The target is the ricin B-type lectin domain of PMRIPt, a ribosome-inactivating protein from Polygonatum multiflorum.

Target sequence: GEPTRRISGLDGLCMDVRNESNNDGIPIQLWPCGAQRNQQWTFHTDGTIQSMGKCMTSNGYHPGDYVMIFNCSTAPVPDATKWVVSIDGSITNPHSGLVLTAPQAAQTTILLVVRNTHSAKQGRSVGDD

Starting antibody Fv, with heavy (HC) and light (LC) chains each numbered sequentially: VH: QVQLVQSGAEVKKPGASVKVSCKASGYTFTKHAYNWVRQATGQGLEWMGWMIPRPPDTGYAQKFQGRVTMTRNTSISTAYMELSSLRSEDTAVYYCARDVGYSPSNPKTSTSVWGQGTTVTVSS VL: QSVLTQPPSVSAAPGQKVTISCSGSSSNIGSNSVYWYQQLPGTAPKLLIYSDDDRPSGIPDRFSGSKSGTSATLGITGLQTGDEADYYCGTYDDSADNVRVFGGGTKLTVL

This is the structural model for those sequences.
């Protein structure tokens, strides 16, 4: 099956679609972990990671581009909707090689894609508490 | 049991400040977001702001920006809301509330929790 | 006035169904999750619905939520006299990050 999980990291904050919004282009942020659907991420066999039926994606392939949700069929950046979860907890876009990163361990921090630096800011825990 | 217990009623003069406390028990205080909401007699609910205990952060409704401060003391699992420059229209019941949590090992903690409310009366 | 508009009151007989509407805009209900709260007389509010249509533990399935466009609806079936309360909708508003708004409330009378 395609499991649905929370994604957390440094300081135990969860990846959260801002404002519980289902609009295309809404940033993904850090927030305290909760039961709401905007913190539930389904890991699909096609390599997408989805919340509320929309794909986690970056707004480009450059280091520092932010991470957002977008309609999986109309997402503006080709292949930015695909992710690989590694044993070390990094979540990488295989096309760009960039790694999902929380630049600060604070709520409302927008997740970015950056070069792999093997930083704790790039280590995610996938699962329930 | 999971609960939020607020400090007692306050009577204040215009221009004073009030600080309401909200003590959490039965769960890990620092893993949740907290909201403060007030309700004047016979009126609806009014959102004042959110507070996150760790790392600390806040966001205030524009109406209260500059008059409200939301803080916490994590060692005693307590959130605080302080409202300054009080006016008669600030007379209300003030509630703290925890957002809906998630725990697969204890589903009963997957609910929102509200304090009992603190009545603040501002009279000249 | 409230950003979200609710009827001031609704009524229905025991055993019947009632709906309570909540009208907003594209910057709140149209984009963001809707919450519903019940406030029994003299008590703090209680969450009935989050994420548009999910119930927290302990809320019976005769309470339901739905959303279409910029409007949300709370449905209550099998009305009981204990359901007499004020009901509020709430949602995030896009005016700022993580900002919330409430409707003006609806008083339900069970006759």
């Amino acid at each position: 099956g395609e499991p649905t999980r929370r994604i957390s990291g440094l300081d135990g904050l969860c990846m959260d679609v801002r404002n519980e919004s289902n609009n295309d282009g809404i940033p993904i942020q850090l927030w305290p972990c909760g039961a709401q659907r905007n913190q539930q991420w389904t890991f699909h066999t096609d390599g997408t990671i989805q919340s509320m039926g929309k794909c986690m994606t970056s707004n480009g392939y450059h280091p520092g581009d932010y991470v957002m949700i977008f309609n999986c069929s109309t997402a503006p950046v080709p292949d930015a909707t695909k992710w690989v979860v590694s044993i070390d907890g990094s979540i990488t876009n295989p096309h760009s090689g960039l790694v999902l990163t929380a630049p600060q361990a604070a709520q409302t921090t927008i997740l970015l894609v950056v070069r792999n630096t093997h930083s704790a800011k790039q280590g995610r825990s996938v699962g329930d508490d | 049991q999971v609960q939020l217990v607020q400090s007692g009623a306050e009577v204040k003069k215009p221009g004073a400040s009030v600080k309401v406390s909200c003590k959490a028990s039965g769960y890990t205080f620092t893993k949740h977001a907290y909201n403060w909401v007030r309700q004047a007699t016979g009126q609806g609910l009014e959102w004042m702001g959110w507070m996150i205990p760790r790392p600390p952060d806040t966001g205030y409704a524009q109406k209260f920006q500059g008059r409200v401060t939301m803080t916490r003391n994590t060692s005693i699992s307590t959130a605080y809301m302080e409202l300054s420059s009080l006016r008669s229209e600030d007379t209300a019941v003030y509630y703290c509330a925890r957002d809906v949590g998630y725990s697969p090992s204890n589903p009963k903690t997957s609910t929102s929790v509200w304090g009992q409310g603190t009545t603040v009366t501002v009279s000249s | 006035q409230s950003v979200l508009t609710q009827p001031p009151s609704v009524s229905a007989a025991p055993g019947q169904k009632v709906t309570i509407s909540c009208s907003g805009s594209s910057s709140n209900i149209g984009s963001n999750s809707v919450y519903w709260y019940q406030q029994l007389p003299g008590t703090a509010p209680k969450l009935l619905i989050y994420s548009d249509d999910d119930r927290p533990s302990g809320i019976p399935d005769r309470f339901s939520g739905s959303k279409s466009g910029t409007s949300a609806t709370l449905g209550i079936t099998g009305l009981q006299t204990g359901d007499e309360a004020d009901y509020y909708c709430g949602t995030y508003d896009d005016s700022a990050d993580n900002v919330r708004v409430f409707g003006g409330g609806t008083k339900l009378t069970v006759l």

Every structure and effect described here comes from a computed assessment of the interface, not from measurement.

## Round 1: HC His32 to Gln

HC His32, in CDR-H1, only grazes target Pro32. With Gln here, the design ranks lower than the starting antibody, which remains the reference, the best design so far. Gln brushes target Pro32 and Cys33, and such faint contacts do not explain the loss.

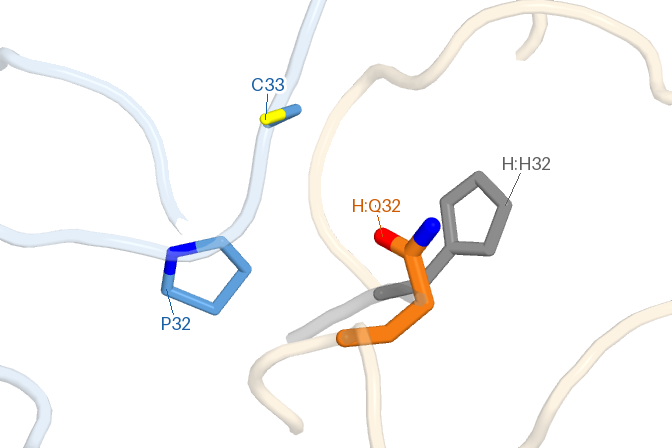
HC His32 to Gln beside target Pro32 and Cys33, with the old side chain gray, the new one orange and target residues blue. Throughout, dashed lines are the polar contacts of just the one model drawn; the discussion ignores those that don't recur across predictions.

## Round 2: LC Tyr92 to Arg

In CDR-L3, LC Tyr92 rests against target Asn19 and Glu20. Arg is predicted to be very damaging. The variant has no reliable pose to inspect, but a flexible, charged chain may be a poor substitute for the flat ring, even beside an acidic residue.

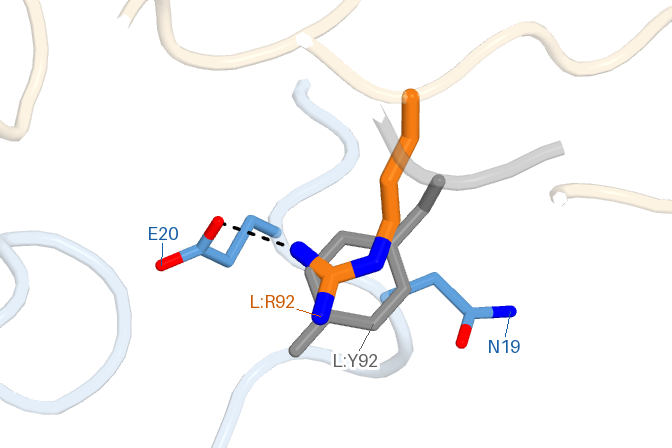
LC Tyr92 to Arg, with target Asn19 and Glu20.

## Round 3: HC Gly101 to Leu

HC Gly101, in CDR-H3, skims target Gly34 and Ala35. The Leu variant ranks far lower and cannot be placed on the target with confidence. The loop probably needs either glycine's small size or its unusual backbone freedom.

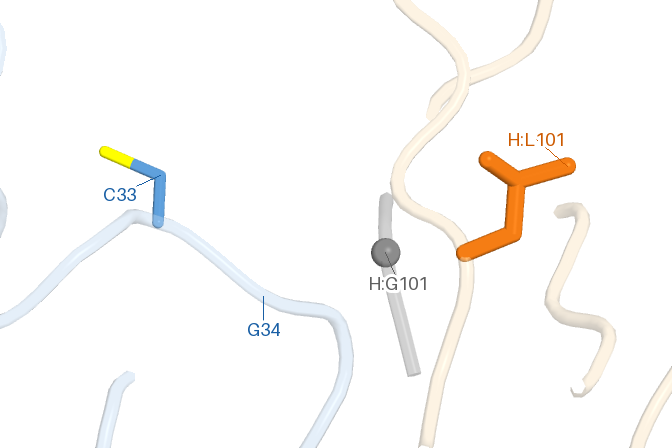
HC Gly101 to Leu, with target Cys33 and Gly34.

## Round 4: HC Arg54 to Ser

HC Arg54 lies in CDR-H2 and makes no consistent contact with the target. Predicted binding is improved by Ser, and this variant becomes the reference. Ser only brushes target Gln107, so direct contacts do not account for the gain. Removing a long, charged side chain may help the surrounding loop settle.

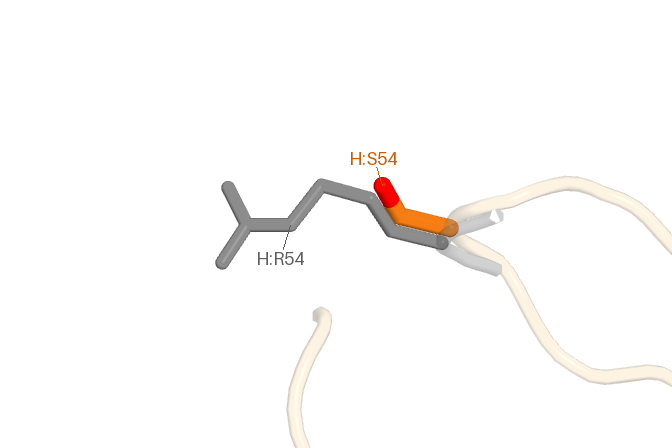
HC Arg54 to Ser, with no target residue close enough to draw.

## Round 5: LC Ser51 to His

LC Ser51, in CDR-L2, lies against target Arg37, with hydrogen bonds involving the backbone of each residue. His is expected to hurt badly. No dependable pose emerges, and a plausible reason is that the ring cannot fit where the chains approach so closely.

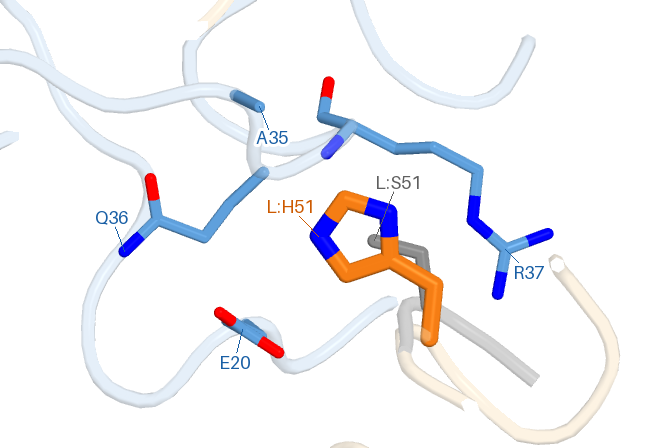
LC Ser51 to His, with target Glu20, Ala35, Gln36 and Arg37.

## Round 6: HC Asp99 to Val

HC Asp99, in CDR-H3, has only marginal contact with target Trp31 and Gln36. Predicted binding is greatly reduced with Val. The new residue makes no lasting contact, HC Trp50 loses its packing against target Trp31 and Thr108, and HC Ile52 loses target Pro32. Asp99 may therefore support the shape of the binding site while touching little itself.

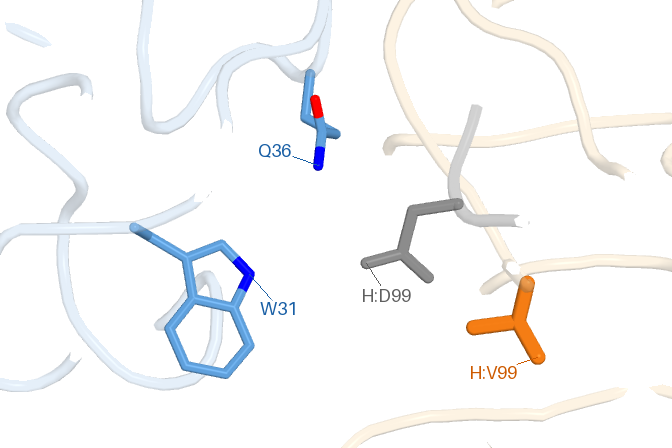
HC Asp99 to Val, with target Trp31 and Gln36.

## Round 7: LC Asp97 to Gly

LC Asp97, in CDR-L3, leans on target Arg18 and forms a salt bridge with it. The mutation is predicted to impair binding. Gly merely grazes target Asn19, and HC Trp50 loses contact with target Thr108. The missing charge pair is the likeliest cause.

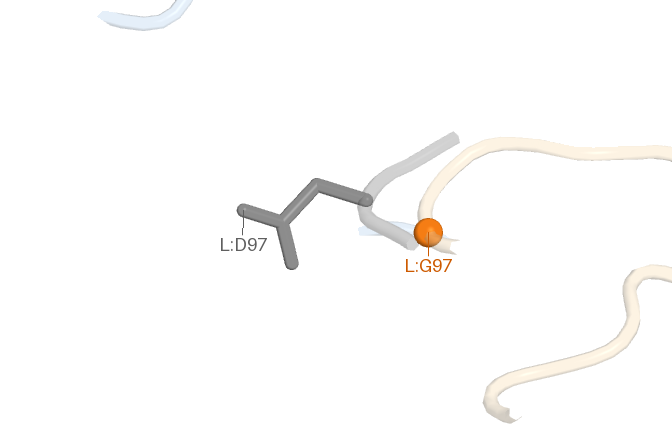
LC Asp97 to Gly, with the old binder laid onto the new pose and no target residue close enough to draw.

## Round 8: LC Tyr92 to Thr

Thr replaces the LC Tyr92 ring that covers target Asn19 and Glu20. This design ranks lower than the reference. Thr packs against Asn19 alone, while LC Asn98 loses its hydrogen bond to target Gln29 and HC Trp50 loses target Thr108. Thr seems too short to cover the same surface.

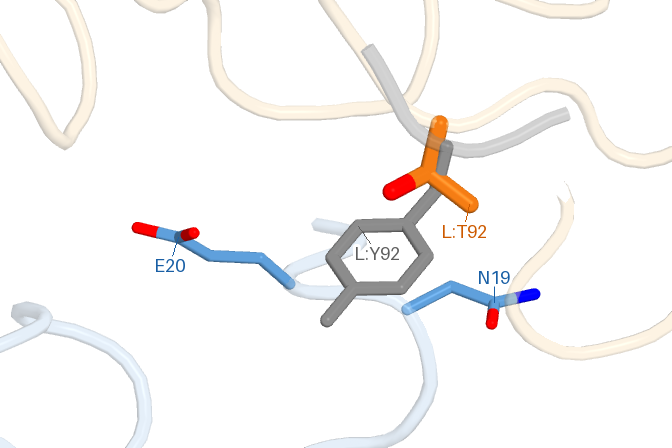
LC Tyr92 to Thr, with target Asn19 and Glu20.

## Round 9: LC Tyr35 to Glu

LC Tyr35, in CDR-L1, packs against target Glu20 and hydrogen-bonds to it. Glu is predicted to impair binding severely, and the model finds no convincing pose. Exchanging a hydrogen-bond donor for a carboxylate probably sets two negative charges against each other.

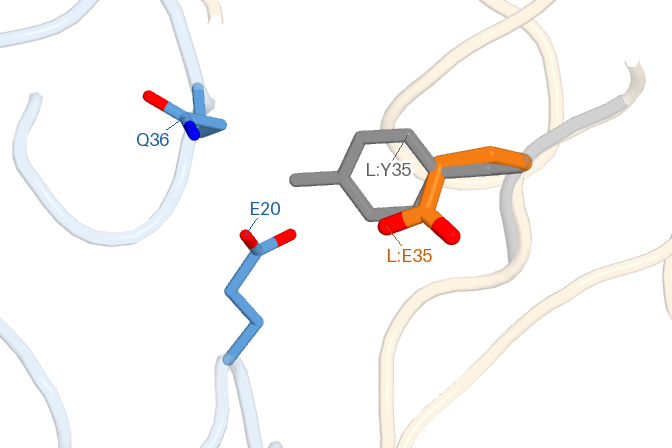
LC Tyr35 to Glu, with the variant laid onto the earlier design's pose beside target Glu20 and Gln36.

## Round 10: LC Asn98 to Asp

In CDR-L3, LC Asn98 hydrogen-bonds to target Gln29, rests on target Trp31 and bonds through its backbone to target Asn19. The Asp variant ranks far lower. Only a slight contact with Asn19 remains at this position, LC Asp97 loses its salt bridge and packing with target Arg18, and HC Trp50 loses target Thr108. Asp has nearly the shape of Asn, so its charge or the missing amide donor is the likely cause.

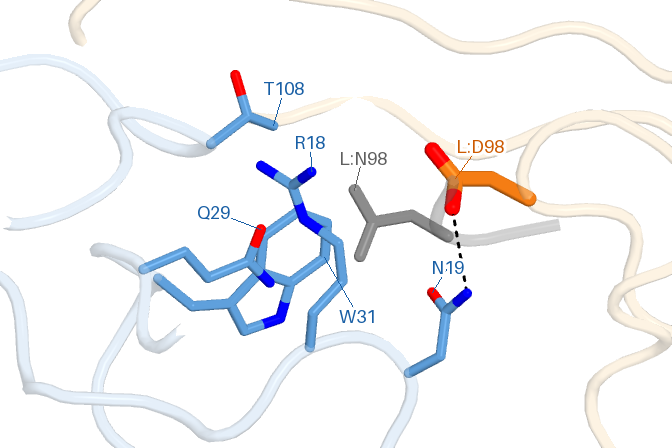
LC Asn98 to Asp, with target Arg18, Asn19, Gln29, Trp31 and Thr108.

## Round 11: HC Asp57 to Gln

HC Asp57, in CDR-H2, sits against target Gln107. Predicted binding is essentially unchanged with Gln, so the reference keeps Asp. Gln preserves the packing and adds a hydrogen bond to target Thr108. That bond may earn little because it replaces bonds to water.

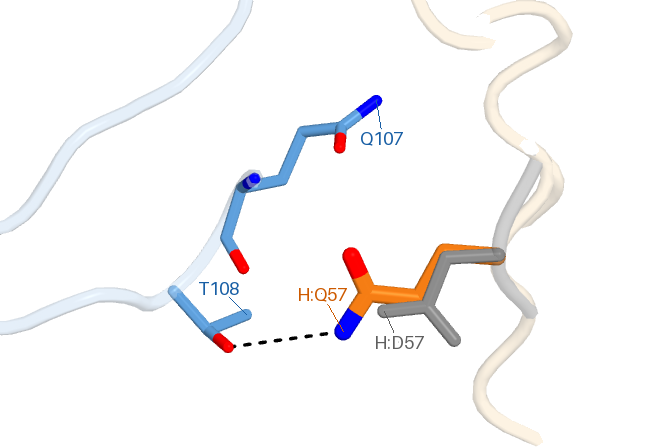
HC Asp57 to Gln, with target Gln107 and Thr108.

## Round 12: LC Asn32 to Ser

LC Asn32, in CDR-L1, packs against target Asn19 and Ser21. Ser is predicted to be advantageous and joins HC Ser54 in the reference. It hydrogen-bonds to the backbone of target Asn19, although LC Ser31 gives up a bond to target Asn23. The shorter side chain may place its hydroxyl well enough to outweigh that loss.

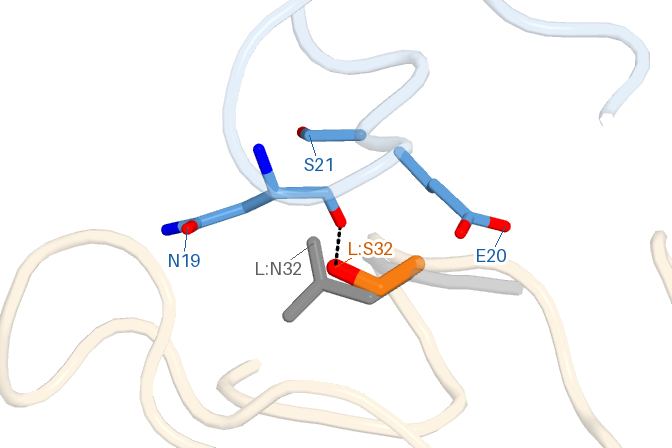
LC Asn32 to Ser, with target Asn19, Glu20 and Ser21.

## Round 13: HC Ser54 to Asn

HC Ser54, introduced in round 4, just reaches target Gln107. Asn is predicted to be tolerated, ranking about the same, and Ser stays. Asn touches Gln107 just as lightly, which suggests that either small, neutral polar residue suits this peripheral position.

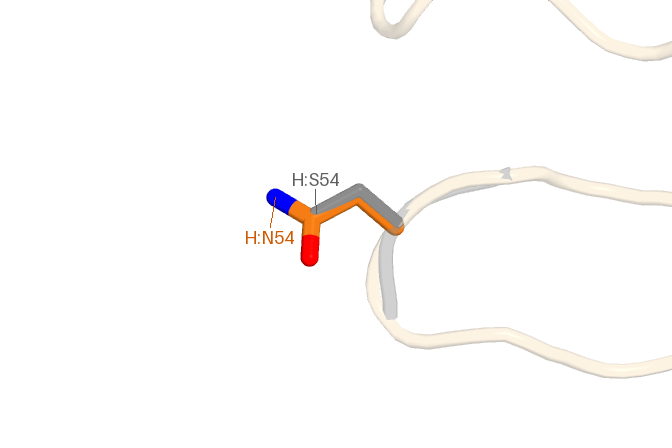
HC Ser54 to Asn, with no target residue close enough to draw.

## Round 14: LC Tyr92 to Asn

An amide now takes the place of the LC Tyr92 ring over target Asn19 and Glu20. Predicted binding is sharply reduced. Asn hydrogen-bonds to the backbone of target Asn19, but the ring's packing is gone and LC Ser32 loses its own bond to that backbone. HC Tyr102 also loses a bond to target Gln40, and HC Trp50 its contact with target Thr108. The new bond apparently cannot repay these losses.

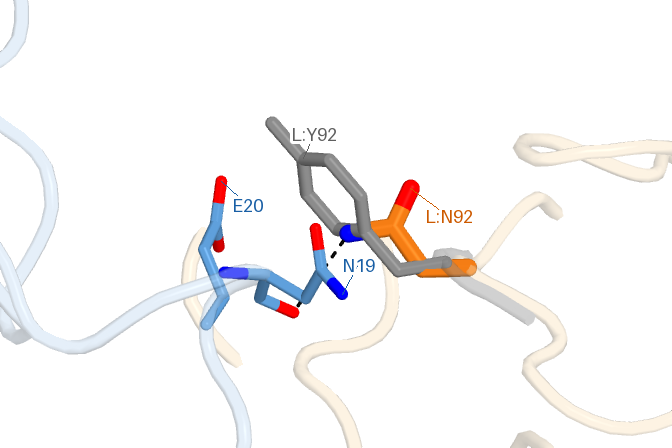
LC Tyr92 to Asn, with target Asn19 and Glu20.

## Round 15: LC Tyr92 to Ser

This mutation puts a small hydroxyl side chain where LC Tyr92 meets target Asn19 and Glu20. It is expected to hurt. Ser bonds to the Asn19 backbone and LC Ser51 gains a bond to Glu20, while HC Pro55 loses packing against target Gln107 and HC Tyr102 its bond to target Gln40. Taken together, Arg, Thr, Asn and Ser suggest that the ring's broad packing matters here.

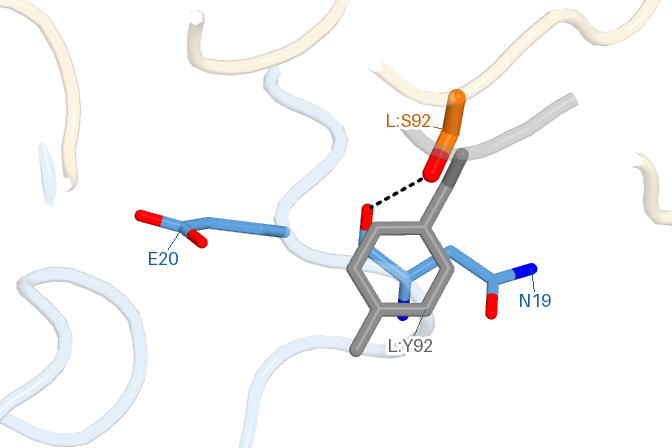
LC Tyr92 to Ser, with target Asn19 and Glu20.

## Round 16: HC Gly101 to His

His adds a polar ring where HC Gly101 lightly meets target Gly34 and Ala35. The design ranks far lower. His only grazes Ala35, LC Tyr35 gains a hydrogen bond to target Gln36, and HC Tyr102 loses its bond to target Gln40. These shifts hardly explain so large a drop; as with Leu, crowding or backbone strain is plausible.

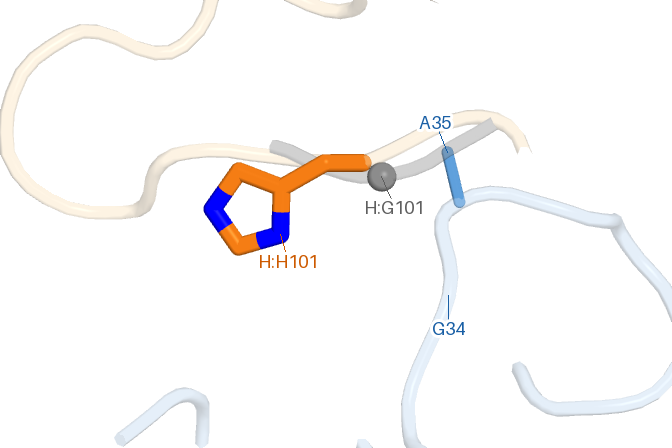
HC Gly101 to His, with target Gly34 and Ala35.

## Round 17: LC Asn98 to Tyr

Tyr brings an aromatic ring to the place where LC Asn98 contacts target Asn19, Gln29 and Trp31. The mutation is predicted to improve binding and enters the reference. Tyr hydrogen-bonds to target Asp16 and Asn38, packs against target Asp16, Asn19, Glu20 and Trp31, and keeps the backbone bond to Asn19. The LC Asp93 backbone also gains a bond to Asn19. Tyr's longer reach, with a neutral donor at its tip, probably outweighs losing the Gln29 bond and the contact between HC Trp50 and target Thr108.

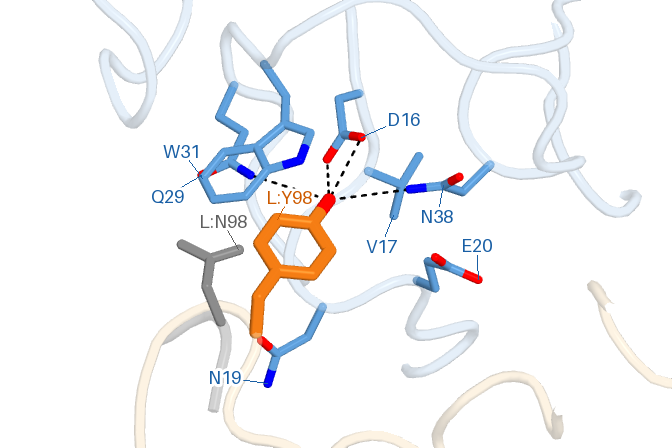
LC Asn98 to Tyr, with target residues including Asp16, Asn19, Glu20, Trp31 and Asn38.

## The final design

The best design overall carries HC Arg54 to Ser, LC Asn32 to Ser and LC Asn98 to Tyr. It ranks far higher than the starting antibody, and its interface is predicted with confidence.

Final sequence: VH: QVQLVQSGAEVKKPGASVKVSCKASGYTFTKHAYNWVRQATGQGLEWMGWMIPSPPDTGYAQKFQGRVTMTRNTSISTAYMELSSLRSEDTAVYYCARDVGYSPSNPKTSTSVWGQGTTVTVSS VL: QSVLTQPPSVSAAPGQKVTISCSGSSSNIGSSSVYWYQQLPGTAPKLLIYSDDDRPSGIPDRFSGSKSGTSATLGITGLQTGDEADYYCGTYDDSADYVRVFGGGTKLTVL

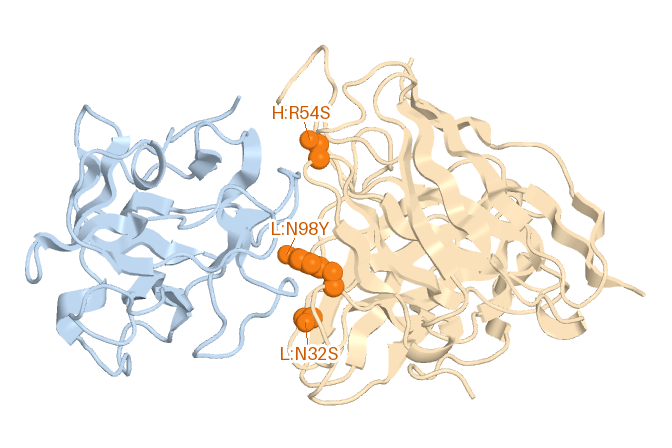
The whole final complex, with the target pale blue, the binder pale orange and side chains that differ from the start as orange spheres.

## What this target wants from a binder

The predictions favor aromatic packing and neutral hydrogen-bond donors around target Asn19 and Glu20. Tyr at LC 35, 92 and 98 supplies both, while Ser at LC 32 reaches the target backbone. Acidic residues suit the target's arginines: LC Asp97 pairs with Arg18, and the untested LC Asp53 and Asp54 pair with Arg37, where the small LC Ser51 fits closely.

HC Trp50, Ile52 and Pro55 cover the patch around target Trp31 and Gln107, and HC Val100 and Tyr102 meet target Ala35, though no round tests them. The predictions favor keeping HC His32, Asp99 and Gly101 despite their faint contacts. There is some freedom at HC 54, where Ser or Asn serves, and at HC 57, which accepts Asp or Gln.

They disfavor a negative charge at LC 35 or 98, bulk at LC 51 or HC 101, and loss of the ring at LC 92. A new hydrogen bond does not by itself improve predicted binding, so each mutation is best judged together with the packing and neighboring contacts it gives up.